# Side-chain replacements in an antibody Fv modelled against a ferredoxin

The starting design is an antibody Fv, with heavy (HC) and light (LC) variable domains, directed at a ferredoxin from Bacilli. Structures and effects on binding alike are computed rather than measured.

Target sequence: MAKYTIVDQDTCIACGACGAAAPDIFDYDDEGLAYVVLDENKGLEEVPEYLEDDMEDAYEGCPTDSIKIEDEPFNGDPLKFE

Starting design: VH: QVQLVESGGGVVQPGRSLRLSCASSGFTFSKSMMHWVRQPPGKGLEWVAFIRRNGSNKYYSDSVKGRFTISRDNSKNTVYLQMNSLRAEDTALYYCARNVVGSYSRSLEYYWGQGTLVTVSS VL: EIVLTQSPSSLSASVQDRVTITCRASQVVKYNLAWFQQKPGKAPKLLIYAISSLASGVPSRFRGSGSGTDFTLTISSLQPEDFATYYCQQMGTESFTFGGGTKVDIK

Folding the sequences together gives this model.
Amino acid sequence: MAKYTIVDQDTCIACGACGAAAPDIFDYDDEGLAYVVLDENKGLEEVPEYLEDDMEDAYEGCPTDSIKIEDEPFNGDPLKFE
Amino acid sequence: QVQLVESGGGVVQPGRSLRLSCASSGFTFSKSMMHWVRQPPGKGLEWVAFIRRNGSNKYYSDSVKGRFTISRDNSKNTVYLQMNSLRAEDTALYYCARNVVGSYSRSLEYYWGQGTLVTVSS
Amino acid sequence: EIVLTQSPSSLSASVQDRVTITCRASQVVKYNLAWFQQKPGKAPKLLIYAISSLASGVPSRFRGSGSGTDFTLTISSLQPEDFATYYCQQMGTESFTFGGGTKVDIK
């Protein structure tokens, strides 16, 4: 089943947890906020299956619930399904 | 280079008010999150307050909630701590701090000011 | 608000000793647990974040571990510059709580 992920940068607190859990999915911009490297934080690229466990670890470890995961593309909007 | 400079500390009587300022430079202040952390003389660190970049998201420790207000002025690159109804237990060195994950280091980083001393004494 | 309880509150150790400091949280903490070092008159220095990730420029003798409510900072071979006070910190949605500190003194 396809999975898509995106960071809500408005709630991210720059704690570093997601990049530690999933370094191939999450990086940090010049402001120190997390973003998904796969698609420039647009939530448009399917997460490769071999990275899905790391994605789930990052999701569960985010203290502010800023990482979103869905079965449909986000189209650049972290709050699309809320 | 990141700089954080606290000011506004001093000696005040219990029940009075004081306003601390933290002037900053060397980073994009309007996109940064800021903390106040205090340390009573000879004692441990205590987180006081946090403000997100949008200014309306403010959080406080239980020990100061209802008495202290964090705020920011992005045009002046300054974060403030308004301290009302001061008590003897509020006596501490007050630091402002910024946490960020460095885009190059990929490591969590903290930047601290030198602190400003607040003494609440009758 | 999460309470972090460190133990011991102080300890004495010799250079090259293995030192272990514990931090217990009043609620489950997933990945947002950090450790700081502080020397007298100085601002705190970050050592470990995300439980076990070493901060930039920190020697590899420092190691963080744990899960749930129980966390540990280990210094594998204590050096003269490691005599300091150590704090754990939890970073959360509405709070950034520190532990009470552990002072490490020379024996």

Numbering is sequential along each chain, and residues without an HC or LC prefix are the target's. The Fv sits over the loop containing I13, which HC M33, HC F50, LC M91 and LC F96 surround. HC CDR3 reaches along this loop to F26–Y28, while LC CDR1 lies against D57, G61 and P63. Each round modifies the working design, the best so far.

## Round 1: HC K31N/S103T

HC K31 rests against E31, and HC S103 grazes D27–D30. With both replaced, the modelled interaction is essentially unchanged, and neither is kept. The asparagine hydrogen-bonds to E31 and the threonine to the D29 backbone, while HC T28 leaves E31. Bonds at this edge may be worth little more than the water contacts they displace.

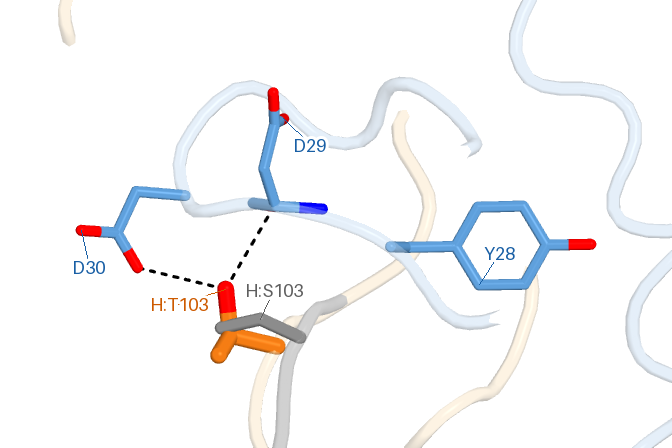
HC S103T beside Y28, D29 and D30, with the old side chain gray, the new one orange and target residues blue, as in all close-ups. These views use one predicted model apiece and draw its polar contacts as dashes; only those that persist from model to model count as bonds in the text.

## Round 2: HC R52F

HC R52, in CDR2, lies against T11. Phenylalanine makes the modelled interaction stronger and enters the working design. The ring keeps T11 and also reaches I13, probably extending the nonpolar enclosure of that isoleucine.

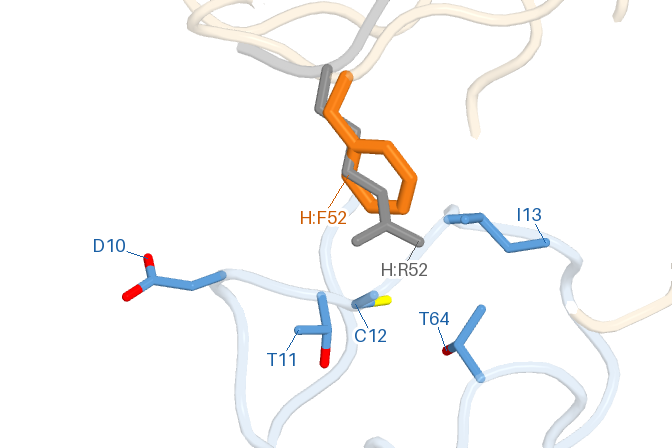
HC R52F with D10–I13 and T64.

## Round 3: HC R53M and LC G92H

HC R53 forms a salt bridge with D10 and bonds to the Q9 backbone; LC G92 skims P63. The modelled interaction holds level, so the working design stands. Methionine trades the polar contacts for packing on target L33, and histidine stays marginal, suggesting that the salt bridge is replaceable.

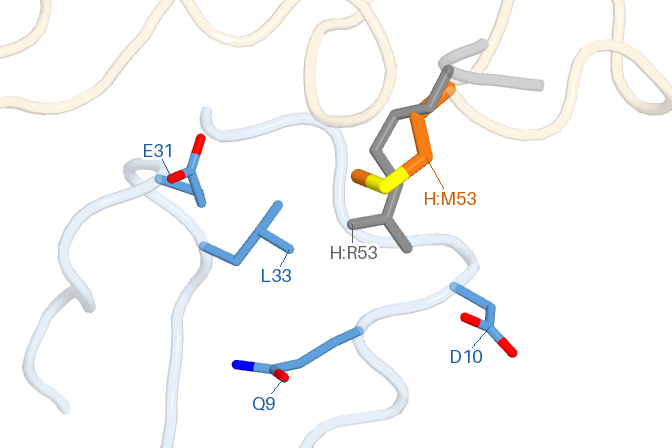
HC R53M with Q9, D10, E31 and target L33.

## Round 4: HC F50Y and LC G92Y

HC F50 packs against I13, and LC G92 is again at the margin of P63. Two tyrosines leave the modelled interaction much as it was and are not retained. HC Y50 only brushes I13, and LC Y92 finds no lasting partner.

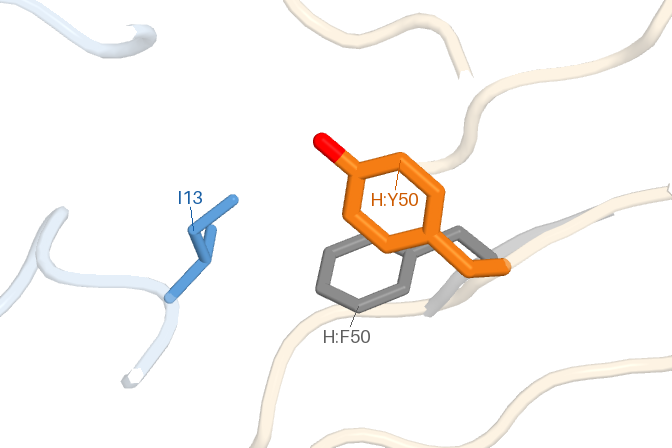
HC F50Y next to I13.

## Round 5: HC F52A/R106F

HC F52 covers T11 and I13, while HC R106 pairs with D27 and bonds to the F26 backbone. The modelled interaction becomes far weaker, and the pair is discarded. No reliable pose emerges. Losing either the aromatic cover or the charge pair could be responsible.

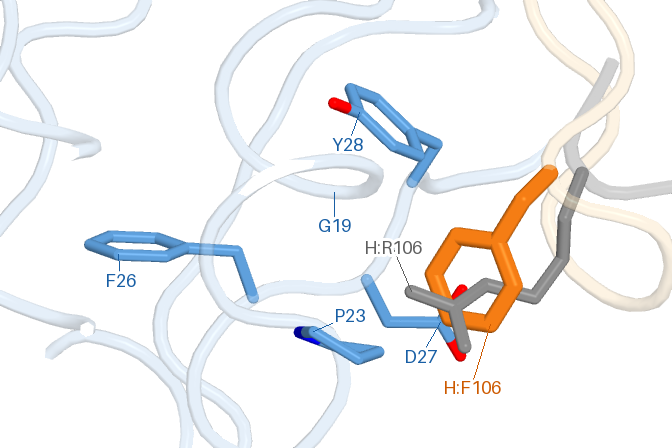
HC R106F with G19, P23 and F26–Y28.

## Round 6: LC N32L

LC N32, in CDR1, bonds to the G61 backbone and lies on P63. Leucine weakens the modelled interaction and is set aside. It touches C15, A17 and P63 but cannot hydrogen-bond, so a polar amide may suit this exposed backbone better than extra hydrocarbon.

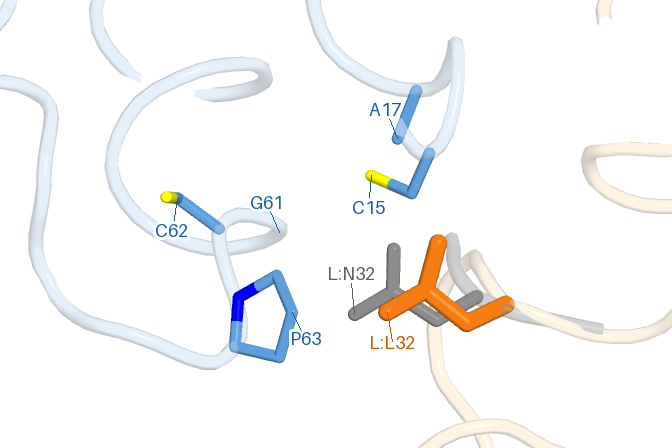
LC N32L among C15, A17 and G61–P63.

## Round 7: HC S103Y/R106K

HC S103 lies loosely beside Y28–D30, and HC R106 holds D27 and the F26 backbone. No appreciable change in the modelled interaction follows, and the working design stays. Tyrosine lies on D29 and D30; lysine preserves the D27 salt bridge and bonds to the Y28 backbone. Positive charge may matter more here than arginine itself.

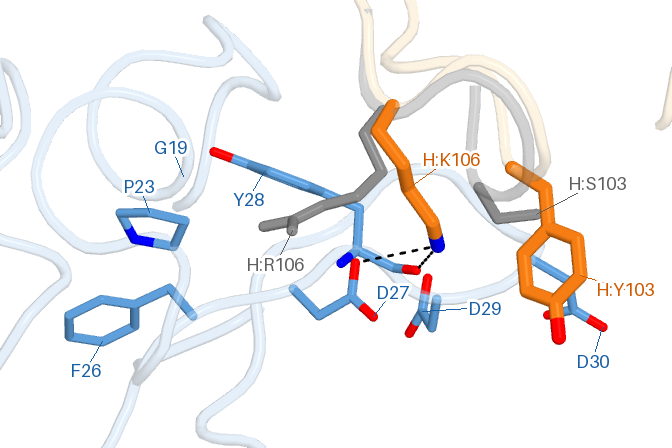
HC S103Y/R106K with G19, P23 and F26–D30.

## Round 8: HC L108K

HC L108, in CDR3, packs against C15. With lysine, the modelled interaction is much weaker, and leucine stays. The complex cannot be placed with confidence, plausibly because a charge is costly in this nonpolar spot, even on an acidic target.

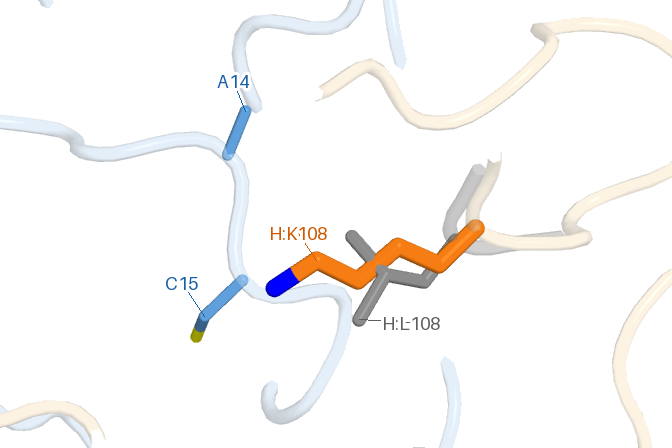
HC L108K near A14 and C15.

## Round 9: HC N99D

HC N99 hydrogen-bonds to the backbone of I13 and A14. The modelled interaction weakens sharply with aspartate, which is rejected. There is no dependable pose to inspect, but aspartate has nearly the same shape, so its negative charge or the loss of the amide donor is the likely cause.

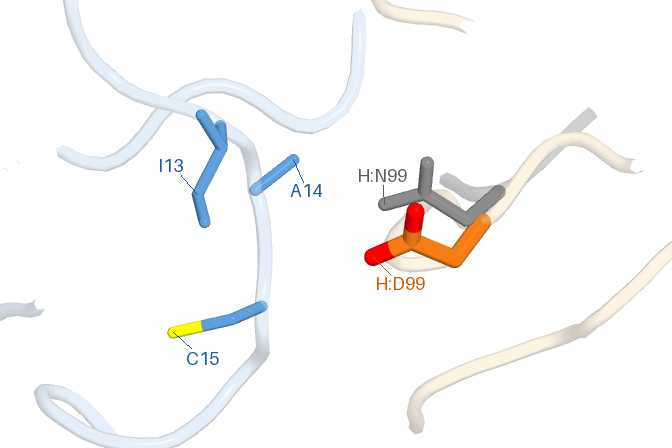
HC N99D beside I13–C15.

## Round 10: HC M33L and LC Y31N

HC M33 contacts I13, and LC Y31 now lies on A21 and G61. Together the replacements give a stronger modelled interaction, and both are carried forward. HC L33 reaches A14 as well as I13, and LC N31 makes a backbone-to-backbone bond with G61. LC K30 also meets G61, although HC R53 and LC N32 lose their backbone bonds. A closer fit on either side could explain the gain.

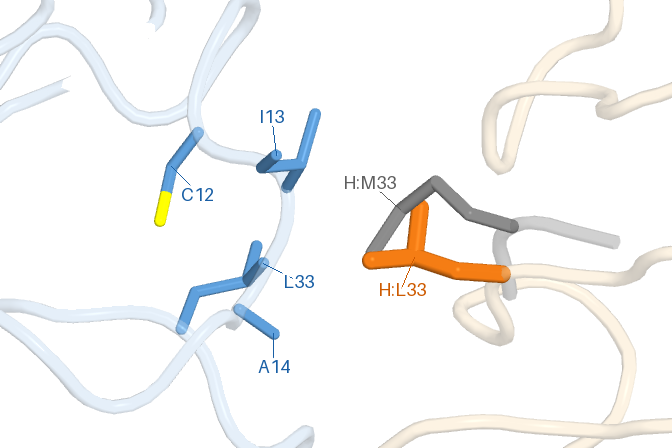
HC M33L with C12–A14 and target L33.

## Round 11: HC F50L and LC G92A

HC F50 lies on I13, while LC G92 is only just within reach of I13 and P63. A weaker modelled interaction results, and neither is adopted. Alanine remains peripheral, but HC L50 has no stable contact and HC L33 leaves A14. Since larger residues were tolerated at LC 92, the missing ring is the likelier cause.

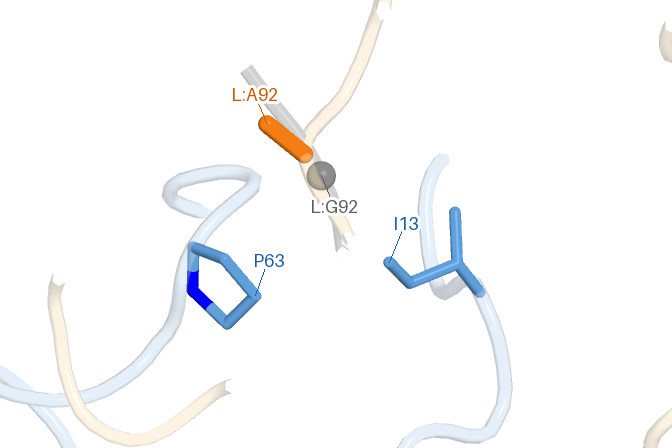
LC G92A near I13 and P63.

## Round 12: LC T93R

LC T93, in CDR3, now makes only glancing contact with P63. Arginine leaves the modelled interaction weaker and is dropped. It gains a salt bridge with D65 and a bond to the T64 backbone, but HC L33 loses A14. These peripheral gains may come at the expense of the central fit.

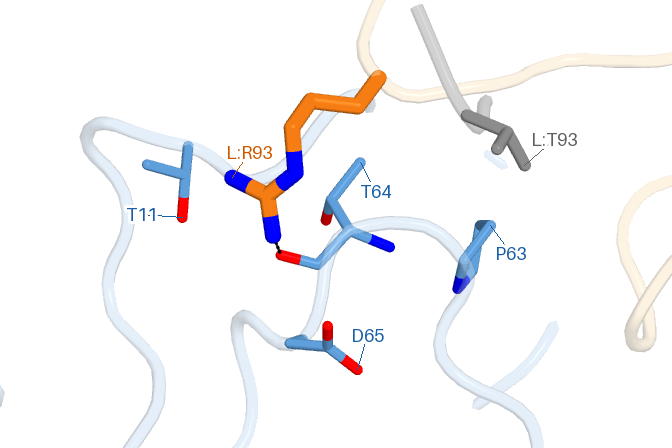
LC T93R with T11 and P63–D65.

## Round 13: HC V101I

HC V101 sits against A14 and Y28. On enlarging it to isoleucine, the modelled interaction gets weaker, so valine remains. Isoleucine adds G16 and G32, but HC L108 comes away from C15, as though the extra bulk props the loop open.

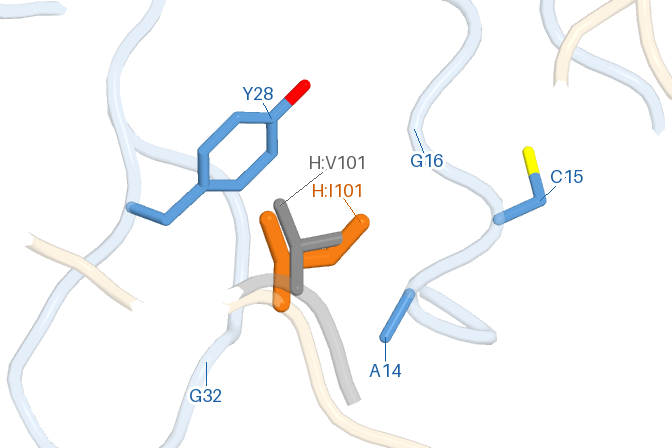
HC V101I with A14–G16, Y28 and G32.

## Round 14: HC F52W and LC T93R

HC F52 packs on T11 and I13, and LC T93 skims P63. This combination weakens the modelled interaction and is not kept. Tryptophan extends to D10 and arginine to T64; HC R53 exchanges its D10 salt bridge for the C12 backbone, and HC L33 loses A14. Because LC T93R is unfavorable alone, the tryptophan's contribution is unclear.

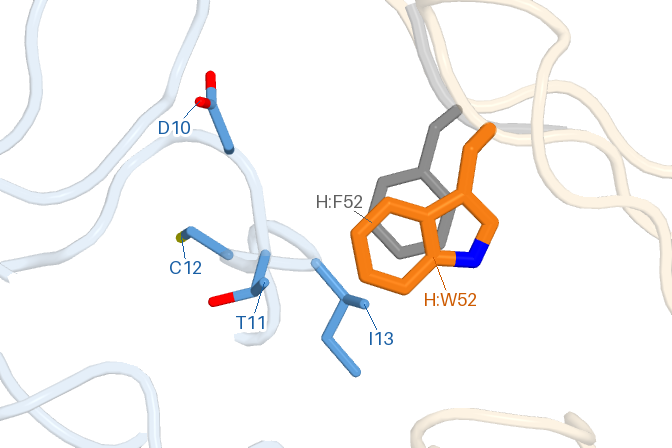
HC F52W beside D10–I13.

## Round 15: HC F52S/N99I

HC F52 covers T11 and I13, and HC N99 bonds to the I13–A14 backbone. The modelled interaction is far weaker, and both original residues stay. Serine merely grazes D10 and isoleucine A14, while HC R106 loses a bond to the P23 backbone. New contacts from HC T28 and HC V100 to E31 apparently cannot offset the loosened hold on the central loop.

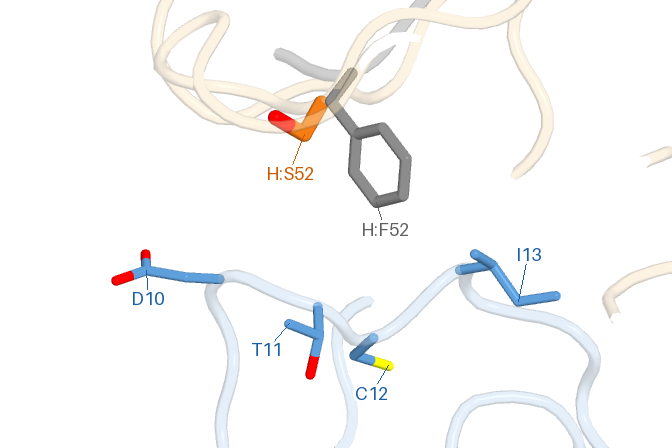
HC F52S beside D10–I13.

## Round 16: HC K31R and LC Y49M

HC K31 now forms a salt bridge with E31, and the framework residue LC Y49 lies on G16. Replacing both makes the modelled interaction weaker, and they are left unchanged. Methionine keeps G16, but arginine hardly engages Q9, E31 or target L33. HC CDR3 gains contacts with G16, D27 and Y28, while HC L33 loses A14 and LC A50 loses A17. Either replacement could account for the decline.

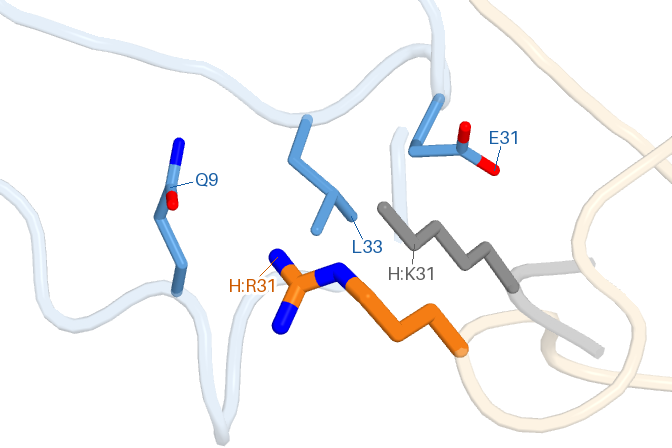
HC K31R with Q9, E31 and target L33.

## Round 17: HC Y104G and LC Y49F

HC Y104 has no persistent target contact, and LC Y49 rests on G16. The modelled interaction gets stronger, and both join the working design. Phenylalanine retains G16, and the HC G104 backbone bonds to D27. HC S103 bonds to the Y28 backbone, HC V101 reaches G16, and HC L33 meets target L33. Glycine may let the loop settle, but similar CDR3 contacts arose in round 16 without a gain, so the explanation is incomplete.

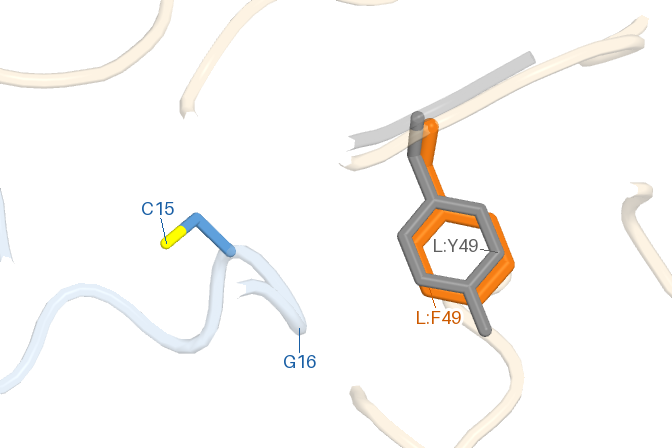
LC Y49F next to C15 and G16.

## The resulting design and the target's preferences

The best design carries HC M33L/R52F/Y104G and LC Y31N/Y49F. Its modelled interaction is far stronger than at the start, and the pose is predicted with confidence.

Final design: VH: QVQLVESGGGVVQPGRSLRLSCASSGFTFSKSLMHWVRQPPGKGLEWVAFIFRNGSNKYYSDSVKGRFTISRDNSKNTVYLQMNSLRAEDTALYYCARNVVGSGSRSLEYYWGQGTLVTVSS VL: EIVLTQSPSSLSASVQDRVTITCRASQVVKNNLAWFQQKPGKAPKLLIFAISSLASGVPSRFRGSGSGTDFTLTISSLQPEDFATYYCQQMGTESFTFGGGTKVDIK

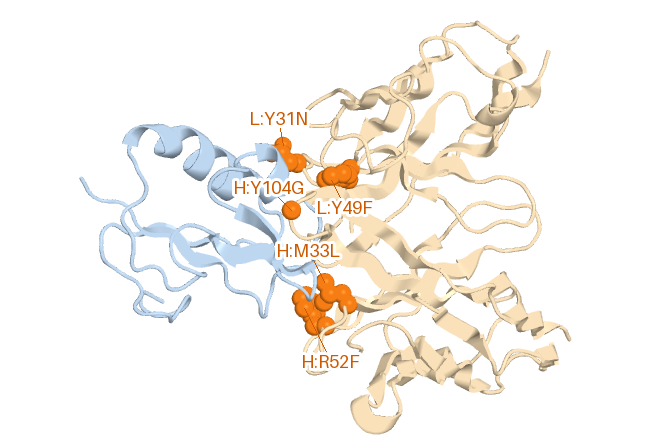
The final complex, with the target pale blue, the binder pale orange and side chains that differ from the start as orange spheres.

The predictions favor a nonpolar enclosure of I13–C15, with aromatic rings at HC 50 and HC 52, leucine at HC 108, and LC M91 and LC F96 alongside. Within it, they favor a neutral amide at HC 99 for the target backbone and a compact valine at HC 101. A positive residue at HC 106 appears to suit D27, and asparagine is preferred to leucine at LC 32. HC L33 with LC N31, and HC G104 with LC F49, are supported only as pairs, while HC 53, HC 103 and LC 92 seem permissive.

The predictions disfavor charge at HC 99 or HC 108, extra bulk at HC 101 and arginine at LC 93, and probably small residues at HC 52. On this target, added contacts at the rim appear to be worth less than an undisturbed fit around the I13 loop.